A glutamate on one strand of the target, an S-layer protein SbsC C-terminal domain-containing protein, was the most distinctive residue of this binding site. It placed a negative charge among small, mostly uncharged neighbours, just before the strand gave way to a loop. The binder was an antibody Fv, made of heavy-chain and light-chain variable domains. Every structure and binding outcome described here came from a predictive model, and none was measured in an experiment.

Target sequence: MTSLTVTSVAGSTSGSTAITVEPGLSSGNSYKYKTAANPTMPSTGQECKTGYTAWKGTDDIAATAGQKIVVAEVDANNKCVGAGMTAVTVKE

Starting design: VH: QVQLVESGGGVVQPGRSLRLSCAASGFTFSRYIMHWVRQAPGKGLEWVAVIFPGNNITYYADSVKGRFTISRDNSKNTLYLQMNSLRAEDTAVYYCARLPYGGKYGGYQSAIWGQGTMVTVSS VL: DIQMTQSPSTLSASVGDRVTITCRASQSVRDNLAWYQQKPGKAPKLLIYKADILESGVPLRFSGSGSGTEFTLTISSLQPDDFATYYCQQLFNGYTFGQGTKVEIK

Structure prediction before any mutation:
Amino acid sequence: MTSLTVTSVAGSTSGSTAITVEPGLSSGNSYKYKTAANPTMPSTGQECKTGYTAWKGTDDIAATAGQKIVVAEVDANNKCVGAGMTAVTVKE
Amino acid sequence: QVQLVESGGGVVQPGRSLRLSCAASGFTFSRYIMHWVRQAPGKGLEWVAVIFPGNNITYYADSVKGRFTISRDNSKNTLYLQMNSLRAEDTAVYYCARLPYGGKYGGYQSAIWGQGTMVTVSS
Amino acid sequence: DIQMTQSPSTLSASVGDRVTITCRASQSVRDNLAWYQQKPGKAPKLLIYKADILESGVPLRFSGSGSGTEFTLTISSLQPDDFATYYCQQLFNGYTFGQGTKVEIK
């Protein structure tokens, strides 16, 4: 499983965060994310479905101060091939 | 217009220090991953260091690890490279760069390169 | 570190020729590969990112292909403006460059 470097800065609107992920999204894969106070990191090949939200990698994400975000890169079958996590910085 | 401008290069003796600066304009500097890349005279490109936005995660090429420090000041839209214990093999043009990010489905961030600043390490 | 090896180191070709430059990674970089053109005294110019996506404003004669450990840059019909040195860079882990390929036009 690829270790993704995930970082957060305040988003452009109140209650949002802007997320950067490296390495970038591979062709045929997509991102999913989960926000929570203490989210669980997915394992390699885990299906990232329940509790995950699809994300194109571009939009700011709604979040609450004090949360963390897990970003997962998934294949066409929603199986995790990469993941990373960071504390969320939210625009007030 | 998007721009990166390096400064602080010069001629120094081995073992001395220099601090390079890179002024960014025309984009929201605080959101971007930033890099230093160098090129010795007549040689190829060598990646030097990266700094991530937000939590300031940094990585370095083995050739500079322990001697160079990348940093940023988002309030000044400025990237820095502190170069300590300089050696003759550090002689190069140093580029500040934003590298391509994103892709086919939106969010693409174009590459930006400065014009470089020359560092010469000689006795 | 992931090592990036380009071949050839230098090539000579005529205007109109198809030119292919290869880049090999010591381990998989997936599709995290960029190609740059550099002319003497200038900063590098991005040609291709994510292995096969053409940067805006780059002539259509340039194309990229490959994934994993093997990648190619192709110039379908070489032009006089294409005299330059070309670099690959992996952006997967450690951001390393290939050693470069100098293209000379006859």
């Amino acid at each position: 499983m690829t270790s993704l470097t995930v970082t957060s800065v305040a988003g452009s609107t109140s209650g949002s965060t802007a997320i950067t992920v490296e390495p970038g999204l591979s062709s045929g894969n997509s991102y999913k994310y989960k926000t929570a106070a203490n989210p669980t990191m997915p394992s390699t090949g885990q299906e990232c479905k329940t509790g995950y939200t699809a994300w194109k990698g571009t939009d700011d994400i709604a979040a609450t101060a004090g949360q963390k975000i897990v970003v997962a890169e998934v294949d066409a079958n929603n199986k995790c091939v990469g993941a990373g996590m960071t504390a969320v910085t939210v625009k007030e | 217009q998007v721009q990166l401008v390096e400064s602080g290069g010069g001629v120094v003796q081995p073992g001395r220090s220099l601090r390079l600066s890179c002024a960014a304009s025309g984009f929201t500097f605080s959101r971007y991953i930033m890099h230093w890349v160098r090129q010795a005279p007549g040689k190829g490109l060598e990646w030097v260091a990266v700094i991530f936005p937000g939590n300031n995660i940094t990585y370095y090429a083995d050739s500079v690890k322990g001697r160079f420090t990348i940093s940023r000041d988002n309030s000044k839209n400025t990237l820095y490279l502190q170069m300590n214990s300089l050696r003759a093999e550090d002689t190069a043009v140093y580029y500040c760069a934003r590298l391509p990010y994103g892709g086919k489905y939106g969010g693409y961030q174009s590459a930006i390169w400065g014009q470089g600043t020359m560092v010469t390490v000689s006795s | 570190d992931i090592q990036m090896t380009q071949s050839p180191s230098t090539l000579s070709a005529s205007v109109g020729d198809r030119v292919t430059i290869t880049c090999r990674a010591s381990q998989s970089v997936r599709d995290n590969l960029a190609w740059y053109q550099q002319k003497p005294g200038k900063a590098p110019k991005l040609l291709i990112y994510k292995a096969d996506i053409l940067e805006s404003g780059v002539p259509l004669r340039f194309s990229g292909s490959g994934s994993g450990t093997e990648f190619t840059l192709t110039i379908s019909s070489l032009q006089p403006d294409d005299f330059a040195t070309y670099y690959c860079q992996q952006l997967f882990n450690g951001y390393t460059f290939g050693q470069g390929t100098k293209v000379e036009i006859k």

Numbering runs sequentially along each chain rather than by an antibody scheme. Binder residues are marked heavy-chain or light-chain, and the others belong to the target.

At the start, that glutamate, Glu22, was surrounded by heavy-chain Ile33, Phe52 and Tyr101 and light-chain Tyr95. The heavy chain also reached Thr5, Thr7, Thr20 and Asp60, while the light chain covered the loop from Pro23 to Ser27 and reached Thr2 and Glu73. Each trial was compared with the template, meaning the best design up to that point.

## Trial 1: heavy-chain 105

The first swap put glutamate in place of heavy-chain Tyr105, a CDR-H3 residue with no lasting contact with the target. Predicted affinity was higher, and this design became the template. The glutamate only brushed Leu25 and Lys56, while heavy-chain Ile57 and Tyr59 gained contacts with Thr5. A smaller, more polar side chain may have suited this edge of the interface, although such light contact did not establish a cause.

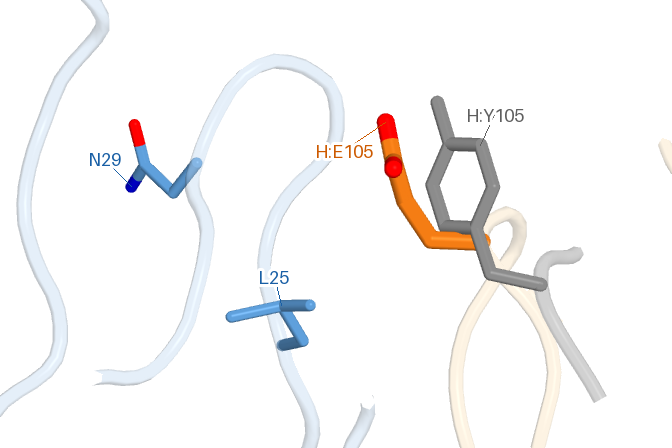
Glutamate in place of heavy-chain Tyr105 near target Leu25 and Asn29, with the old side chain gray, the new one orange and target residues blue. Each close-up shows one of several predicted models, with close polar atoms joined by dashes; the discussion ignores those that don't recur across predictions.

## Trial 2: heavy-chain 108

Glycine was tried in place of heavy-chain Tyr108, another CDR-H3 residue that did not regularly meet the target. Predicted affinity was about the same, and the template was kept. Glycine made no contact either, and the Thr5 contacts of heavy-chain Ile57 and Tyr59 disappeared. Neither the ring nor those contacts seemed to contribute much.

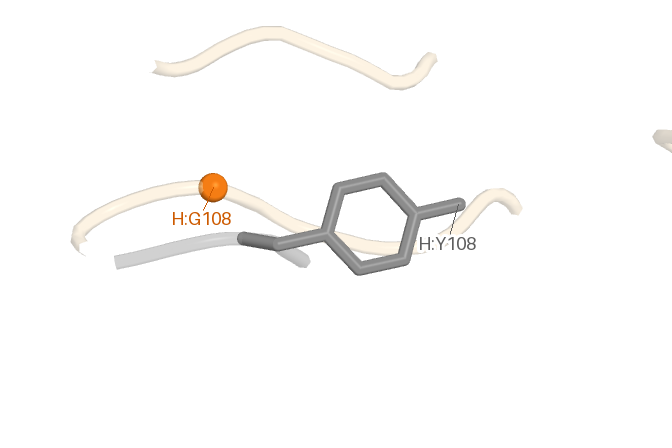
Glycine in place of heavy-chain Tyr108, with no target residue near enough to draw.

## Trial 3: heavy-chain 30

In CDR-H1, arginine went in place of heavy-chain Ser30, which had grazed Val9. The calculation favored the swap, and it was carried forward. Arginine formed a hydrogen bond to the backbone of Ala10. Its length probably let it reach a polar group beyond the range of serine, showing how even a target alanine can offer a bonding partner through its backbone.

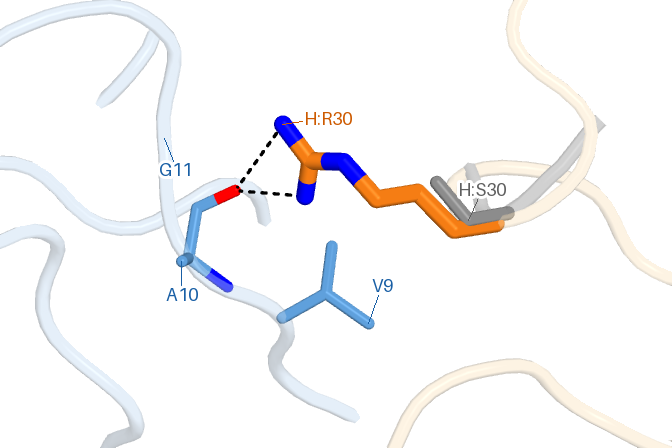
Arginine in place of heavy-chain Ser30, beside target Val9, Ala10 and Gly11.

## Trial 4: heavy-chain 107

This trial put leucine in place of heavy-chain Gly107, which lay in faint contact with Thr58. Predicted affinity fell, so the glycine stayed. Leucine did settle against Thr58, and the contacts alone did not explain the loss. Glycine permits backbone angles that other residues resist, and CDR-H3 may have needed that freedom.

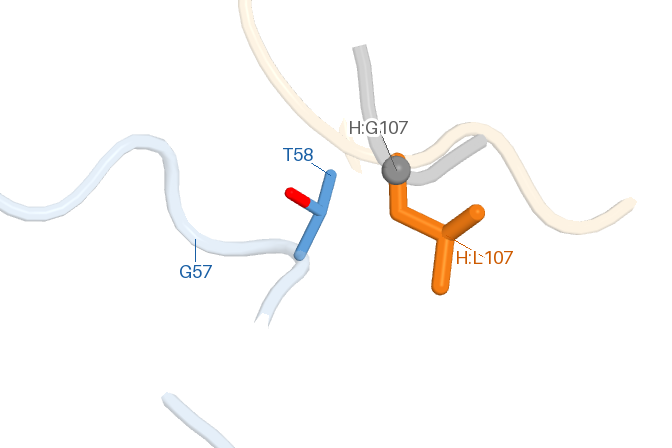
Leucine in place of heavy-chain Gly107, next to target Gly57 and Thr58.

## Trial 5: heavy-chain 54 and 101

Two swaps came together: phenylalanine in place of heavy-chain Gly54 and proline in place of heavy-chain Tyr101. The glycine had skimmed Ser8 and Val9. The tyrosine had lain along Thr20, Val21 and Glu22, with a hydrogen bond to the Val21 backbone.

The pair was strongly disfavored by the calculation and was dropped. The model could not place this binder with confidence, so no new contacts could be read. Phenylalanine might have crowded the strand, or proline might have distorted CDR-H3 while removing the tyrosine's contacts, but the trial could not separate these effects.

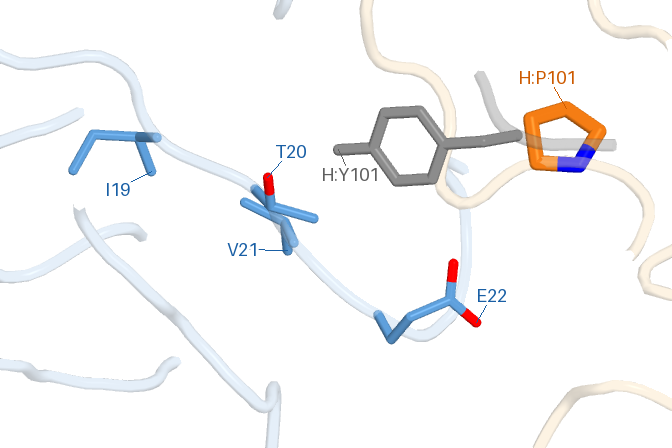
Proline in place of heavy-chain Tyr101, shown with target Ile19, Thr20, Val21 and Glu22.

## Trial 6: light-chain 91

Phenylalanine was put in place of light-chain Leu91, a CDR-L3 residue in marginal contact with Pro23. Predicted affinity was much lower, and leucine was retained. The ring met Pro23 just as lightly, leaving the large drop unexplained by target contacts. This position commonly lies close to the heavy chain, so extra bulk may have disturbed the antibody's own loops.

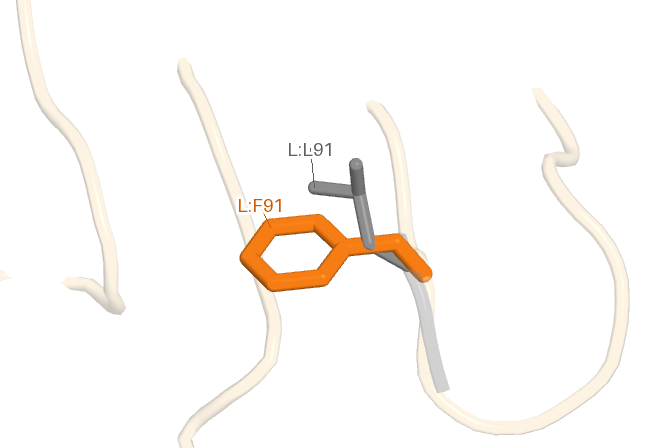
Phenylalanine in place of light-chain Leu91, with no target residue within drawing range.

## Trial 7: heavy-chain 105 and light-chain 31

Aspartate in place of heavy-chain Glu105 was combined with serine in place of light-chain Asp31. In the current template, the glutamate rested against Leu25, and the light-chain aspartate sat loosely beside Leu25, Ser26 and Ser27. The calculation disfavored the combination, and neither swap was kept.

The new aspartate only brushed Asn29 and Lys56, and the serine grazed Ser26 and Ser27. Heavy-chain Arg31 gained a backbone hydrogen bond to Thr20, but light-chain Tyr95 no longer pressed against Glu22. Shortening both side chains may have loosened the hold on the target loop, though neither could be blamed alone.

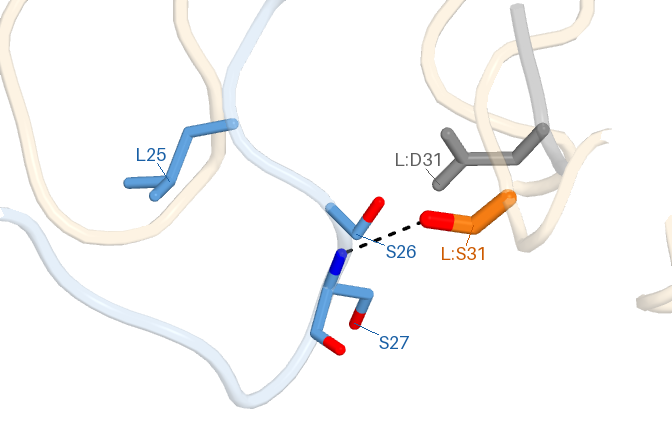
Serine in place of light-chain Asp31, facing target Leu25, Ser26 and Ser27.

## Trial 8: heavy-chain 57 and 105

Here leucine went in place of heavy-chain Ile57, which leaned on Thr5, and serine in place of heavy-chain Glu105, which leaned on Leu25. Predicted affinity was essentially unchanged, and the template stood. Leucine kept only a trace of the Thr5 contact, serine had no consistent partner, and heavy-chain Arg31 again gained the backbone bond to Thr20. Unless the changes offset each other, neither the Leu25 contact nor a negative charge at heavy-chain 105 was essential.

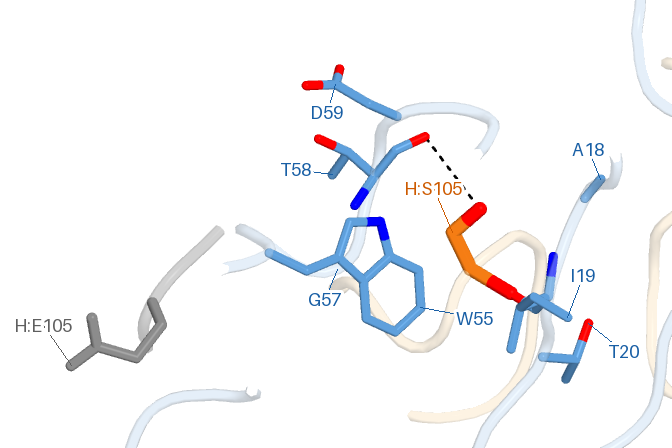
Serine in place of heavy-chain Glu105, with the old binder laid onto the new pose and target residues including Thr20, Trp55, Gly57 and Thr58 drawn.

## Trial 9: heavy-chain 31

Glycine was tried in place of heavy-chain Arg31, which made a salt bridge with Asp60 and a hydrogen bond to Ser12. The result was a lower predicted affinity, and arginine remained. Glycine came only faintly into contact with Val9 and Thr20. The likely cost was the loss of a long, positively charged side chain that could serve both polar partners.

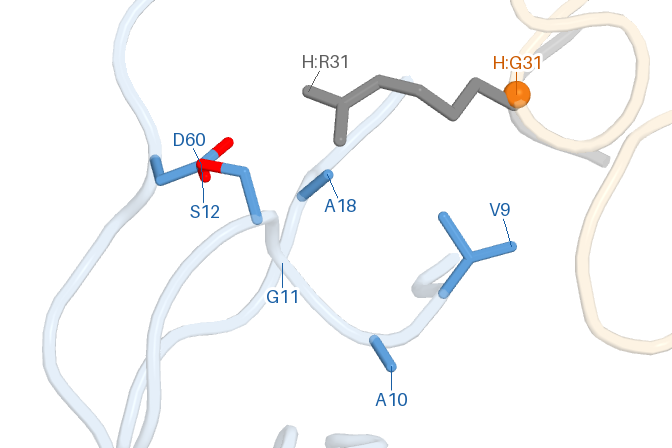
Glycine in place of heavy-chain Arg31, among target residues including Val9, Ser12 and Asp60.

## Trial 10: heavy-chain 101

Phenylalanine in place of heavy-chain Tyr101 removed just the hydroxyl from a residue that covered Thr20, Val21 and Glu22 and bonded to the Val21 backbone. The swap was disfavored by the calculation and set aside. The ring covered the same residues, and heavy-chain Asn55 gained contact with Thr7, but the hydrogen bond was gone. An aromatic ring here apparently benefited from a hydroxyl to satisfy the backbone it lay against.

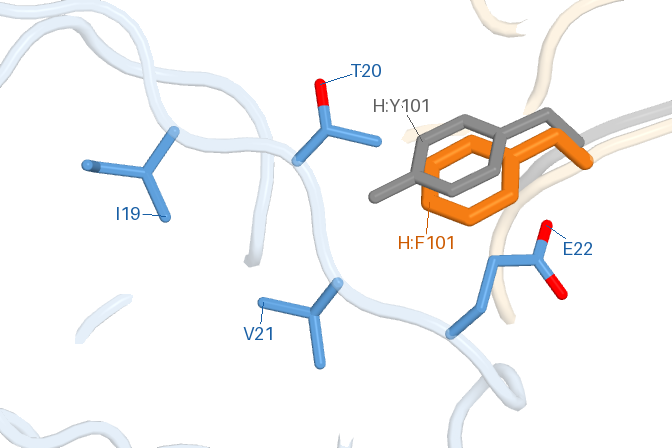
Phenylalanine in place of heavy-chain Tyr101, along target Ile19, Thr20, Val21 and Glu22.

## Trial 11: heavy-chain 52

Tyrosine went in place of heavy-chain Phe52, whose ring spanned Thr5, Thr7 and Glu22 from CDR-H2. The calculation had no clear preference, so phenylalanine stayed. Tyrosine preserved the packing and added a hydrogen bond to Glu22. That bond may have done little more than repay the cost of stripping water from the hydroxyl and carboxylate.

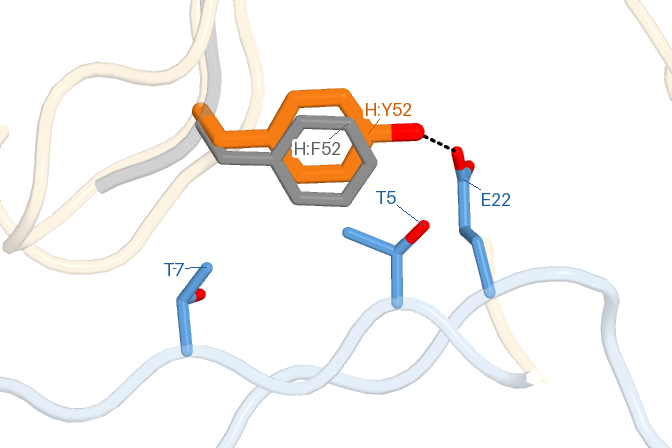
Tyrosine in place of heavy-chain Phe52, over target Thr5, Thr7 and Glu22.

## Trial 12: heavy-chain 31

This swap put serine in place of heavy-chain Arg31, the partner of Ser12 and Asp60. Predicted affinity dropped, and the template was unchanged. Like glycine, serine only skimmed Val9 and Thr20, and a new contact between heavy-chain Asn55 and Thr7 did not compensate. Being polar was evidently not enough, and the position probably needed the reach or charge of arginine.

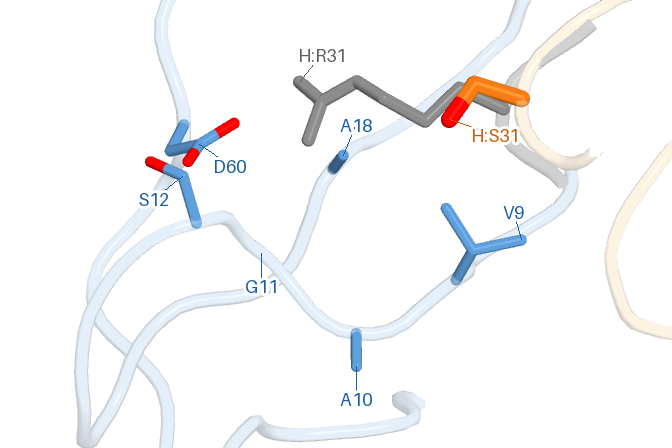
Serine in place of heavy-chain Arg31, with target Val9, Ser12, Asp60 and their neighbours.

## Trial 13: heavy-chain 53

Tyrosine was put in place of heavy-chain Pro53, whose backbone formed a hydrogen bond with Thr7. The calculation disfavored this by a wide margin, and proline was kept. No reliable binding arrangement emerged. Since the backbone here approached the target closely, a large ring may have had no room, and CDR-H2 may also have missed the rigidity of proline.

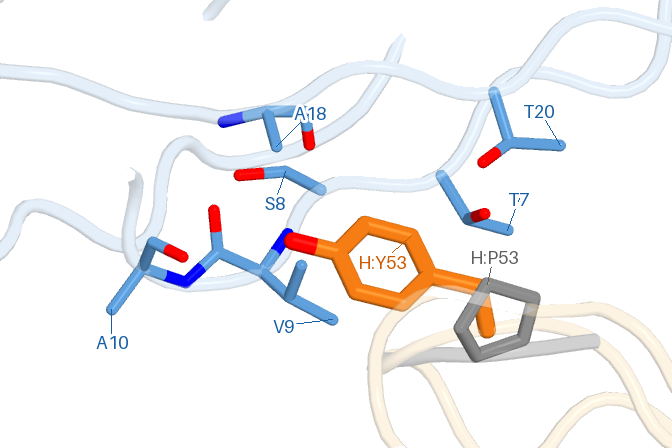
Tyrosine in place of heavy-chain Pro53, with the variant laid onto the earlier design's pose near target Thr7, Ser8, Val9, Ala10, Ala18 and Thr20.

## Trial 14: heavy-chain 101 and light-chain 32

Leucine in place of heavy-chain Tyr101 was paired with glutamine in place of light-chain Asn32. The tyrosine had stretched from Thr20 to Glu22 and bonded to the Val21 backbone, whereas the asparagine had just reached Pro23 and Gly24. Predicted affinity rose, and both swaps entered the template.

Leucine packed only against Glu22, while the longer glutamine lay against Gly24 and hydrogen-bonded to its backbone. Heavy-chain Gly106 gained a backbone-to-backbone hydrogen bond with Lys56, light-chain Asp31 bonded to Ser27, and light-chain Lys50 settled against Ser26. A closer fit around the target loop may have outweighed the lost tyrosine contacts. Neither swap was tested alone, so the credit belonged to the pair.

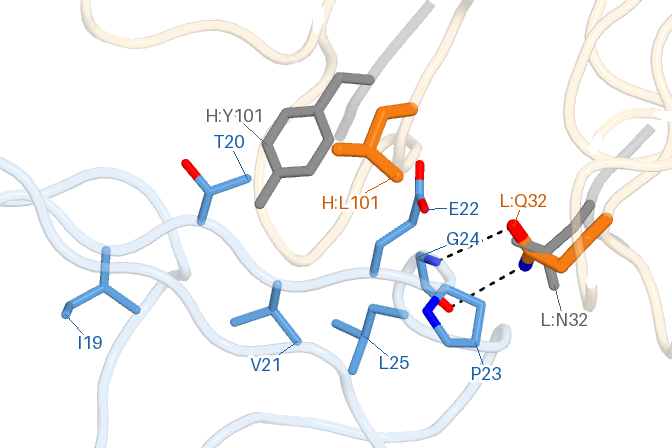
Leucine in place of heavy-chain Tyr101 and glutamine in place of light-chain Asn32, along the target from Ile19 to Leu25.

## Trial 15: light-chain 30

Threonine went in place of light-chain Arg30, a CDR-L1 residue hydrogen-bonded to Thr2. The calculation disfavored it, and arginine was retained. Threonine only grazed Ser26, and the bond between heavy-chain Gly106 and Lys56 also vanished. The short side chain probably could not span the gap to Thr2, which may have let the binder shift.

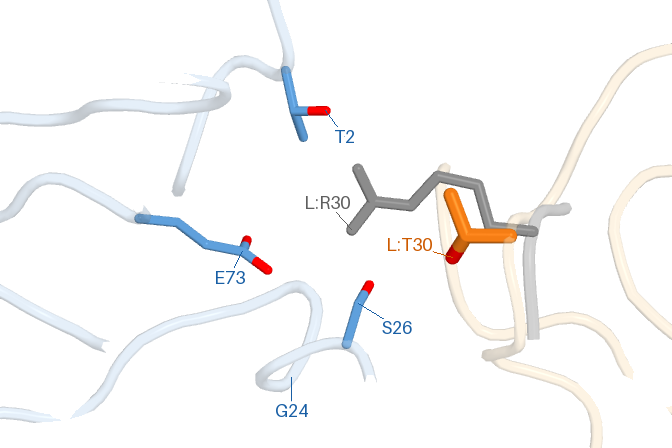
Threonine in place of light-chain Arg30, with target Thr2, Gly24, Ser26 and Glu73.

## Trial 16: light-chain 95

This trial put tryptophan in place of light-chain Tyr95, which both pressed against Glu22 and hydrogen-bonded to it. Predicted affinity was higher, making this the new template. Tryptophan kept the packing without the hydrogen bond. Its broader ring may have filled the space beside the glutamate better. As at heavy-chain 52, a hydroxyl directed at Glu22 seemed to offer little advantage.

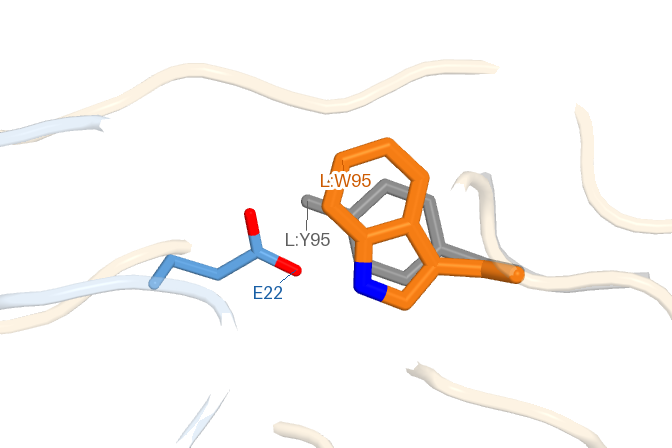
Tryptophan in place of light-chain Tyr95, beside target Glu22.

## Trial 17: heavy-chain 102

Arginine was tried in place of heavy-chain Gly102, which sat lightly against Gly24. Predicted affinity was far lower, and the swap was discarded. Arginine made only glancing contact with Gly24, Tyr31 and Gly57, and light-chain Trp95 lost its packing against Glu22. A backbone bond from heavy-chain Pro53 to Thr7 and a salt bridge from light-chain Arg30 to Glu73 reappeared without offsetting the drop. A bulky charge with no partner probably disturbed the fit of CDR-H3.

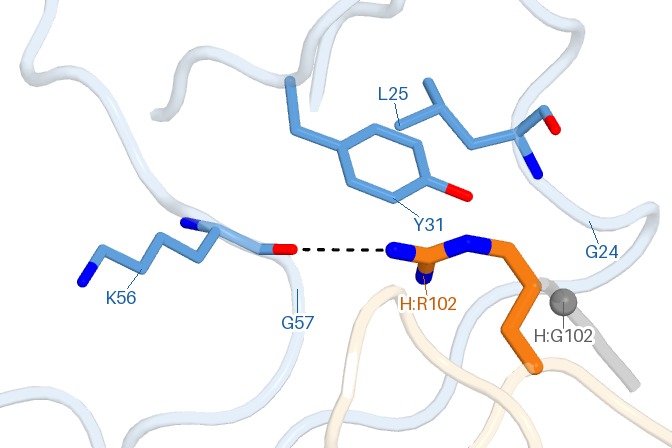
Arginine in place of heavy-chain Gly102, near target Gly24, Leu25, Tyr31, Lys56 and Gly57.

## Trial 18: heavy-chain 101

Glycine went in place of heavy-chain Leu101, which rested on Glu22. The swap was disfavored by the calculation, so leucine stayed. Glycine hardly met Glu22, and light-chain Trp95 again lost its packing there, while the same bonds to Thr7 and Glu73 returned. Removing the side chain likely left a gap and loosened the packing around the glutamate.

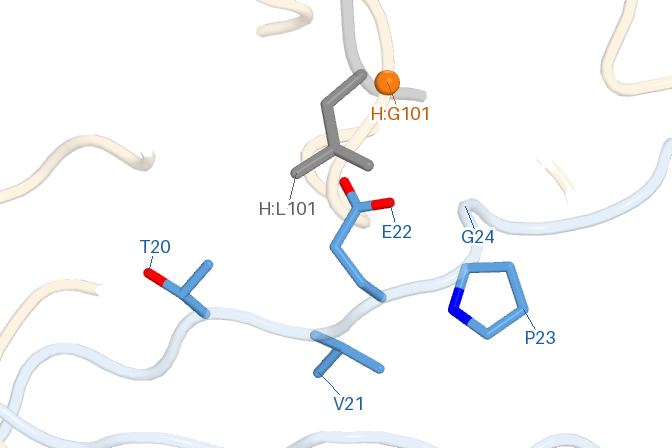
Glycine in place of heavy-chain Leu101, beside the target from Thr20 to Gly24.

## The resulting design

The best design was the template from trial 16. It carried heavy-chain Arg30, Leu101 and Glu105 with light-chain Gln32 and Trp95. Its predicted affinity was much higher than that of the starting design, and its interface was modelled with confidence.

Final design: VH: QVQLVESGGGVVQPGRSLRLSCAASGFTFRRYIMHWVRQAPGKGLEWVAVIFPGNNITYYADSVKGRFTISRDNSKNTLYLQMNSLRAEDTAVYYCARLPLGGKEGGYQSAIWGQGTMVTVSS VL: DIQMTQSPSTLSASVGDRVTITCRASQSVRDQLAWYQQKPGKAPKLLIYKADILESGVPLRFSGSGSGTEFTLTISSLQPDDFATYYCQQLFNGWTFGQGTKVEIK

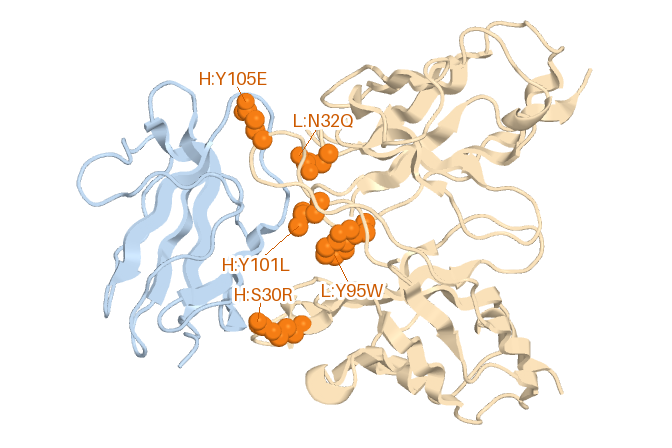
The whole final complex, with the target pale blue, the binder pale orange and side chains that differ from the start as orange spheres.

## What the target wanted

The predictions favored surrounding Glu22 with hydrophobic and aromatic side chains, supplied by heavy-chain Ile33, Phe52 and Leu101 and light-chain Trp95. Snug packing appeared more valuable there than hydrogen bonds to the carboxylate.

Around that centre, they favored long polar side chains: heavy-chain Arg30 for the Ala10 backbone, heavy-chain Arg31 for Ser12 and Asp60, and light-chain Arg30 for Thr2. The loop from Pro23 to Ser27 was held by light-chain Phe92 and by hydrogen bonds from light-chain Asp31, Gln32 and Lys50, largely to its backbone. Gln32 was supported only in combination with heavy-chain Leu101. Heavy-chain 108 tolerated loss of its ring, and heavy-chain 105 did better with glutamate than tyrosine without clearly needing the charge.

The predictions argued against shortening heavy-chain Arg31 or light-chain Arg30, and against glycine or phenylalanine at heavy-chain 101. They also disfavored added bulk at heavy-chain Pro53, Gly102 and Gly107 and light-chain Leu91, where residues with little direct contact may have preserved the loop shapes that fitted this target.